# Replacing residues in a nanobody against methionine synthase

The target was the B12-binding N-terminal domain of Escherichia coli methionine synthase.

Target sequence: QQAEWRSWEVNKRLEYSLVKGITEFIEQDTEEARQQATRPIEVIEGPLMDGMNVVGDLFGEGKMFLPQVVKSARVMKQAVAYLEPFIEASKEQGK

Starting nanobody, numbered sequentially rather than by an antibody scheme: EVQLLESGGGEVQPGGSLRLSCAASGFISSFSAMSWYRQAPGKQREWVSTILRDGSTNYAESVKGRFTISRDNAKNTLYLQMSSLRAEDTAVYYCAALRIKVTLDDEDSVSAAAYWGQGTLVTVKP

Here is the predicted structure of the unmutated complex.
Amino acid sequence: QQAEWRSWEVNKRLEYSLVKGITEFIEQDTEEARQQATRPIEVIEGPLMDGMNVVGDLFGEGKMFLPQVVKSARVMKQAVAYLEPFIEASKEQGK
Amino acid sequence: EVQLLESGGGEVQPGGSLRLSCAASGFISSFSAMSWYRQAPGKQREWVSTILRDGSTNYAESVKGRFTISRDNAKNTLYLQMSSLRAEDTAVYYCAALRIKVTLDDEDSVSAAAYWGQGTLVTVKP
């Protein structure tokens, strides 16, 4: 059943990776989301932050625990690091 | 560094009440969530209740209707009001806080940290 989530919309795959602490696909899914965005920062402000909000909700409902949230943050950090060169290139264009 | 310090534990008869406090050294408004957990001897730590930054609250089923989480931002303190206490509520109670922050300008562009207090013991006599 793990393969099924790979066919979901990219934003849902990003959310799933953040919730489950999966790093394997985070860079390729982040690149797909970046290609759909006007500016690279929008991937962070949109789907990646939305996924971390889901993590926070699950934590607040007692469905995720603090060690799992730390894993989720590591996945987020990897996605943000992937985007940094594109964000810098966007600054050079002046937007 | 964030420090959390619980207080208010003690011995109580069944059906009694206690109010736990958790004093924070930082601004509690900066946390994404604050929670109470408990651990009975020989058991795994169990989630009790959470309050989110927006003030919404959630409770474990075993404590709904008996426990109330709240906070006072001016006093930097999280509370757990416990009532109708039962022997199975006996545990060390821990305050926990979660901070998630995203910045784009340094090597720690995303940070998530969990902070724990040292705990306060609640004993409900059999």
């Amino acid at each position: 059943q793990q393969a099924e989530w790979r066919s979901w919309e990219v934003n849902k795959r990003l959310e799933y990776s953040l919730v489950k602490g999966i790093t394997e696909f985070i860079e390729q899914d982040t690149e797909e989301a970046r290609q759909q965005a006007t500016r690279p920062i929008e991937v962070i402000e949109g789907p990646l932050m939305d996924g971390m909000n889901v993590v926070g909700d699950l934590f607040g409902e007692g469905k995720m625990f603090l060690p799992q949230v730390v894993k989720s943050a590591r996945v987020m950090k990897q996605a943000v690091a992937y985007l940094e060169p594109f964000i810098e290139a966007s600054k050079e264009q002046g937007k | 560094e964030v420090q959390l310090l619980e207080s208010g534990g003690g011995e109580v008869q069944p059906g009694g009440s206690l109010r736990l406090s958790c004093a924070a050294s930082g601004f509690i408004s900066s946390f994404s969530a604050m929670s109470w957990y408990r651990q009975a001897p020989g058991k795994q730590r169990e989630w009790v209740s959470t309050i989110l930054r927006d003030g919404s609250t959630n409770y474990a089923e075993s404590v709904k209707g008996r426990f109330t989480i709240s906070r006072d931002n001016a006093k930097n303190t999280l509370y757990l009001q416990m009532s109708s206490l039962r022997a199975e509520d006996t545990a060390v109670y821990y305050c926990a806080a979660l901070r998630i922050k995203v910045t784009l300008d340094d090597e720690d562009s995303v940070s998530a940290a969990a902070y724990w207090g040292q705990g306060t013991l609640v004993t409900v006599k059999p």

Nothing was measured in a lab: every structure and every outcome below came from computational prediction.

## Trial 1: A112M

The A112M variant's predicted grip on the target was no tighter or looser than the poor grip of the starting design. The replacement gave the binder's CDR3 loop a longer, flexible hydrophobic side chain. Neither version could be placed reliably on the target, so there were no contacts to compare. The starting design remained the current lead.

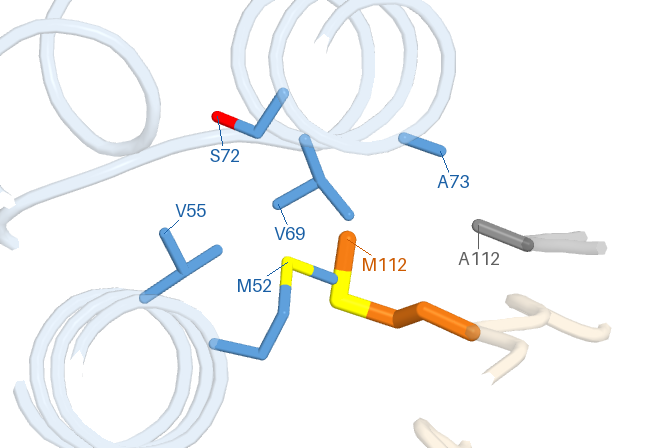
A112M, with the old side chain in gray, the new one in orange, and target residues M52, V55, V69, S72 and A73 in blue. Dashes in these pictures mark polar contacts in a single prediction; only those that persist from model to model count as bonds in the text.

## Trial 2: M34V

With the current lead as the baseline, M34V slightly raised predicted affinity and was carried forward. It exchanged a flexible methionine in CDR1 for a compact, branched valine. The binder's placement stayed uncertain, so no contact could account for the gain.

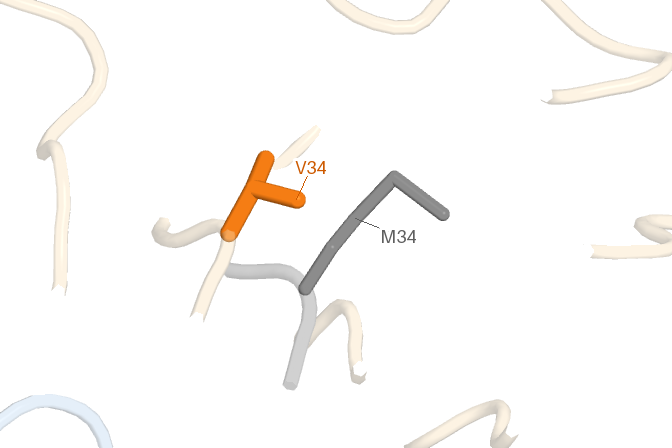
M34V, with no target residue near enough to be drawn.

## Trial 3: V102I

V102I amounted to a neutral replacement for predicted binding and was dropped. Isoleucine added one carbon at this CDR3 position while keeping valine's branched, hydrophobic character. The model still found no convincing way to seat the binder.

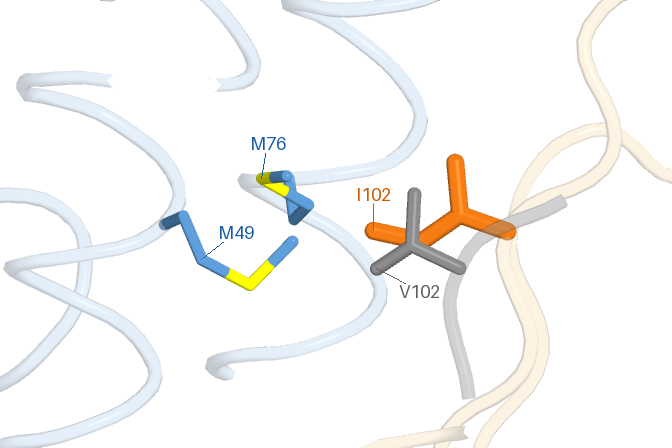
V102I with target residues M49 and M76.

## Trial 4: V110Y

The V110Y variant's modelled grip was looser than before, so valine stayed. A large aromatic ring may have been harder to accommodate at this point in CDR3, but without a trustworthy complex for either version, that was only a guess.

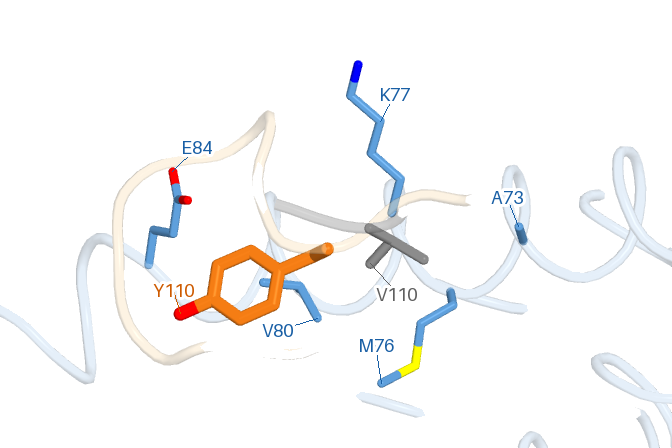
V110Y with target residues A73, M76, K77, V80 and E84.

## Trial 5: L98I

Relative to the current lead, L98I lowered predicted affinity and was set aside. The two side chains are the same size, but isoleucine branches closer to the backbone. The result suggested that shape mattered at this CDR3 position, although no dependable contacts were available to show how.

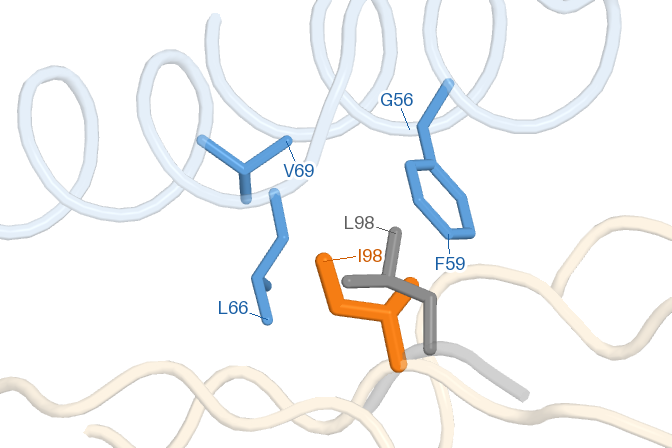
L98I with target residues G56, F59, L66 and V69.

## Trial 6: N58H

N58H was probably a downgrade to computed binding, and it was not kept. It exchanged a small amide in CDR2 for a bulkier ring that was still polar. Neither version docked convincingly, leaving the cause unknown.

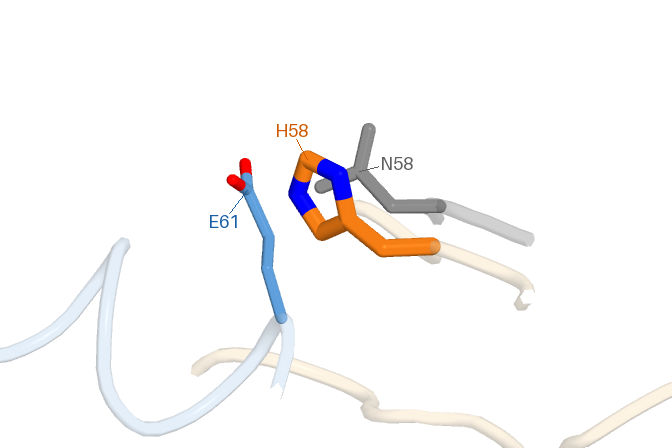
N58H with target residue E61.

## Trial 7: D105N

The D105N variant was predicted to hold the target about as tightly as before. The replacement removed a negative charge from CDR3 with little change in shape. The binder's position remained unresolved, and the current lead kept its aspartate.

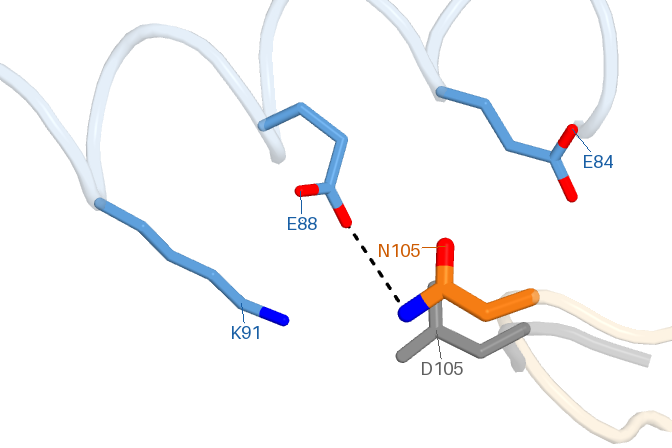
D105N with target residues E84, E88 and K91.

## Trial 8: S32N+R99L+T103D+A114L

Against the current lead, S32N+R99L+T103D+A114L raised predicted affinity, and all four replacements were carried forward alongside M34V. For the first time, the complex was defined well enough to read its contacts.

The binder's new L114, in CDR3, rested against target F59 and L66, a hydrophobic pair well suited to leucine. Binder N32 in CDR1, and L99 and D103 in CDR3, made no consistent contact with the target. That made L114 a plausible contributor, but this trial alone could not divide the credit.

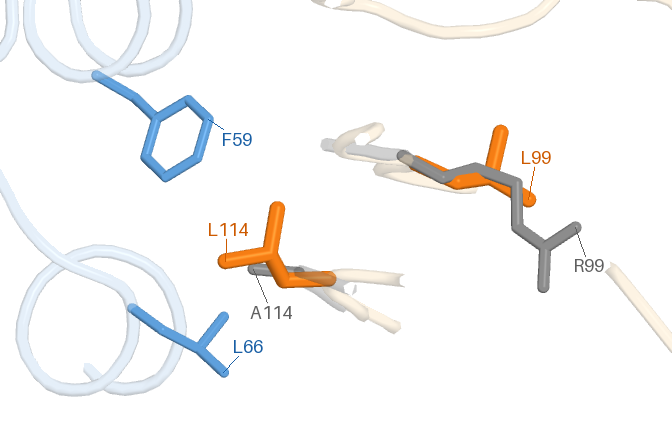
A114L and R99L with target residues F59 and L66.

## Trial 9: L114A

L114A was a downgrade to predicted binding, so leucine stayed. Where leucine had reached both F59 and L66 of the target, alanine reached only L66. New contacts appeared elsewhere, pairing binder Y37, L104 and V110 with target F65, I41 and V80 respectively, but did not make up the loss.

This reversal isolated one member of the previous group and showed that L114 contributed, presumably by covering hydrophobic surface beyond the reach of a methyl group.

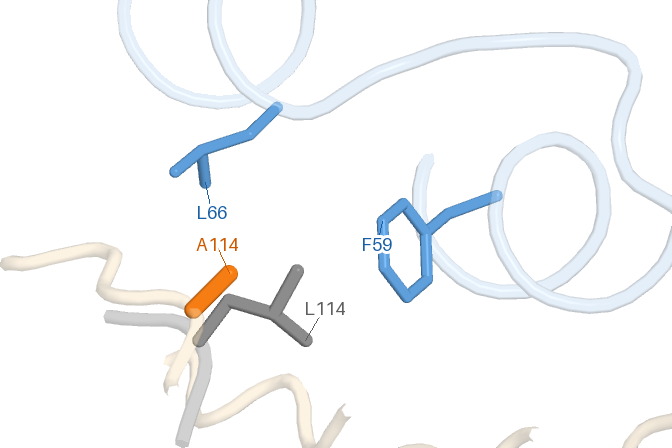
L114A with target residues F59 and L66.

## Trial 10: N58V

The N58V variant's predicted grip was far tighter than before, and it became the current lead. In CDR2, asparagine had only grazed target G60 and E61. Valine settled against E61, and binder L52 gained a contact with target G60.

Valine cannot pair with a glutamate's charge, but it can lie along the residue's nonpolar carbons, and glycine leaves a helix surface open to close approach. One inference was that a compact, nonpolar residue let CDR2 as a whole sit better than asparagine or the larger histidine did.

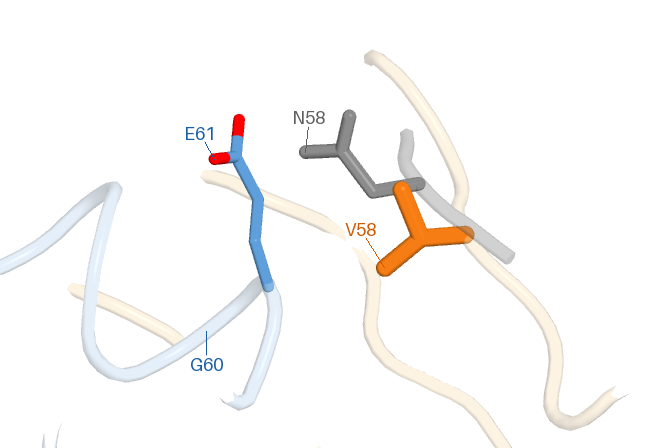
N58V with target residues G60 and E61.

## Trial 11: V34M+V58N+S109P+S111T

Compared with the current lead, V34M+V58N+S109P+S111T sharply lowered computed affinity, and none of the four was kept. Binder position 34 had no lasting target contact in either form, and N58 lay against target E61 as valine had. In CDR3, S109 had brushed target K77 and V80, whereas P109 pressed on V80. T111 lost serine's faint contact with target A73.

Elsewhere, binder N32 gained a hydrogen bond to target N53, while binder L98 and L104 met target G56 and I41 respectively. However, binder L52 left target G60, and binder L98 and I100 both left target V69.

Undoing two earlier gains was a likely cause, though the effects of proline and threonine could not be separated out. Since asparagine also reached E61 here, that contact alone seemed insufficient to explain valine's advantage.

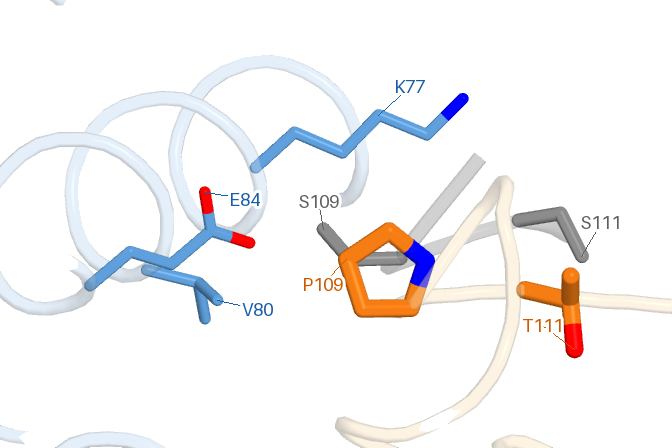
S109P and S111T with target residues K77, V80 and E84.

## Trial 12: L114D

L114D was a large downgrade to modelled binding and was discarded. Leucine had covered target F59 and L66, but with aspartate the binder could no longer be placed reliably. Burying a charge against hydrophobic side chains costs it its surrounding water and offers no partner in return. That probably explained why aspartate did more harm than alanine, which was small but nonpolar.

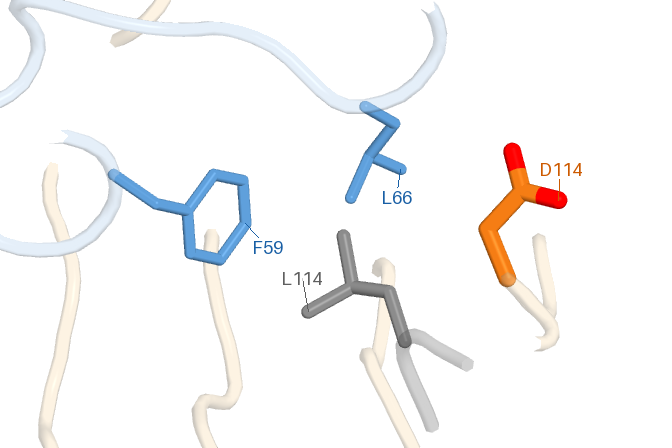
L114D with target residues F59 and L66.

## Trial 13: L99R

The L99R variant's expected grip was about the same as before, and the current lead kept leucine. Neither side chain at this CDR3 position engaged the target consistently, suggesting that R99L had added little in trial 8.

Elsewhere, binder R53 formed a salt bridge with target D57, while binder V58 and L98 lost their contacts with target E61 and V69 respectively. These shifts either offset each other or mattered little.

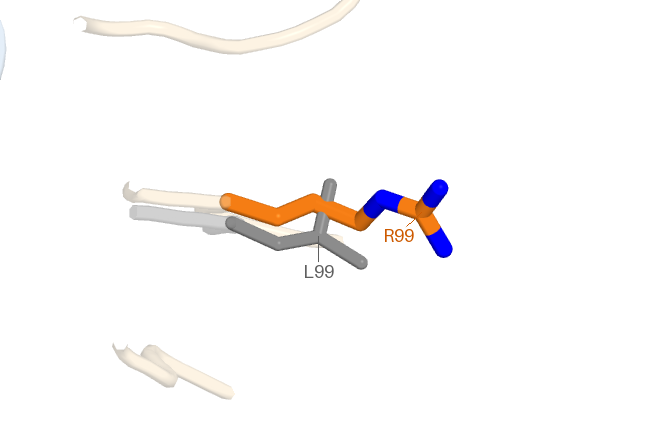
L99R, with no target residue close enough to appear.

## Trial 14: N32S

N32S kept predicted affinity at about the current lead's level and was not adopted. In CDR1, asparagine had skimmed target N53 and G56, and serine skimmed only G56, as might be expected of a peripheral position. Binder V58 again lost its contact with target E61 at no evident cost, another sign that valine's benefit did not rest on that contact alone.

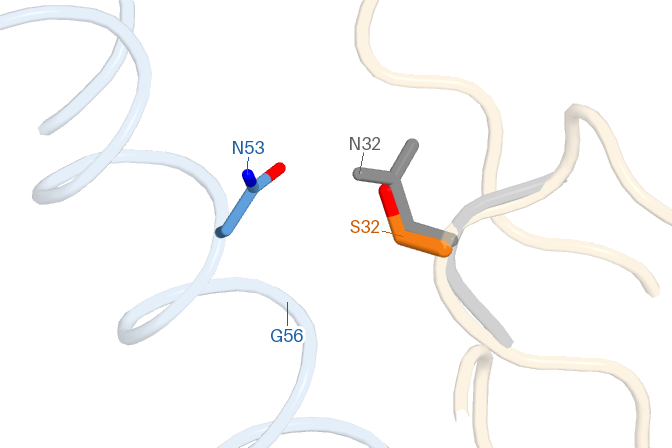
N32S with target residues N53 and G56.

## The resulting design and what the target favored

The best design overall came from trial 10 and carried S32N+M34V+N58V+R99L+T103D+A114L. It was predicted to bind far better than the starting nanobody, with moderate confidence in the modelled interface.

Final sequence: EVQLLESGGGEVQPGGSLRLSCAASGFISSFNAVSWYRQAPGKQREWVSTILRDGSTVYAESVKGRFTISRDNAKNTLYLQMSSLRAEDTAVYYCAALLIKVDLDDEDSVSAALYWGQGTLVTVKP

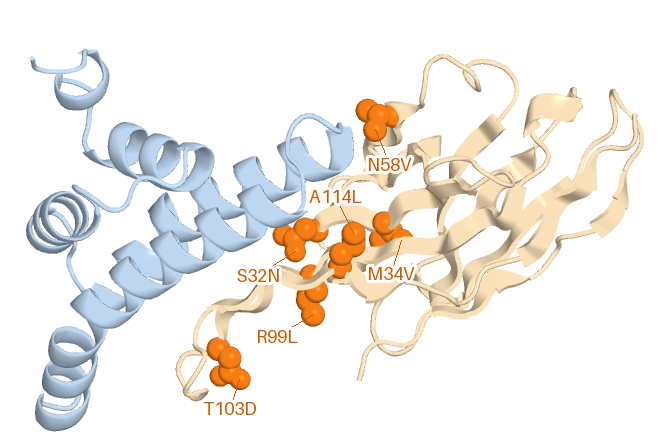
The whole final complex, with the target in pale blue, the binder in pale orange, and side chains that differ from the start as orange spheres.

The predictions favored a largely hydrophobic CDR3 laid across the target's helices. The clearest preference was for leucine at binder position 114, spanning target F59 and L66. Binder L98 met target F59 and V69, and binder I100 met target M52 and V69. Further along, binder V102 and L104 touched target M49 and I44 respectively. Binder V110 lay against target A73, M76 and K77, and the acidic binder residue D108 formed a salt bridge with that same lysine.

In CDR2, the predictions favored a compact, nonpolar valine at position 58, beside target E61. Binder L52 rested on target D57 and G60, while binder T50 touched that glycine and hydrogen-bonded to its backbone. The binder's T50, L52, I100, L104 and D108 were never varied, so their roles were inferred from the structure alone. Valine was slightly preferred at binder position 34 without a consistent target contact, positions 32 and 99 tolerated reversal, and T103D was never tested alone.

The predictions argued against alanine and especially aspartate at binder position 114, and against asparagine and probably histidine at 58. Tyrosine at 110 and isoleucine at 98 also fared worse, although both were tried before the binder had a reliable placement. Overall, the models favored aliphatic side chains whose size and branching suited each patch of helix.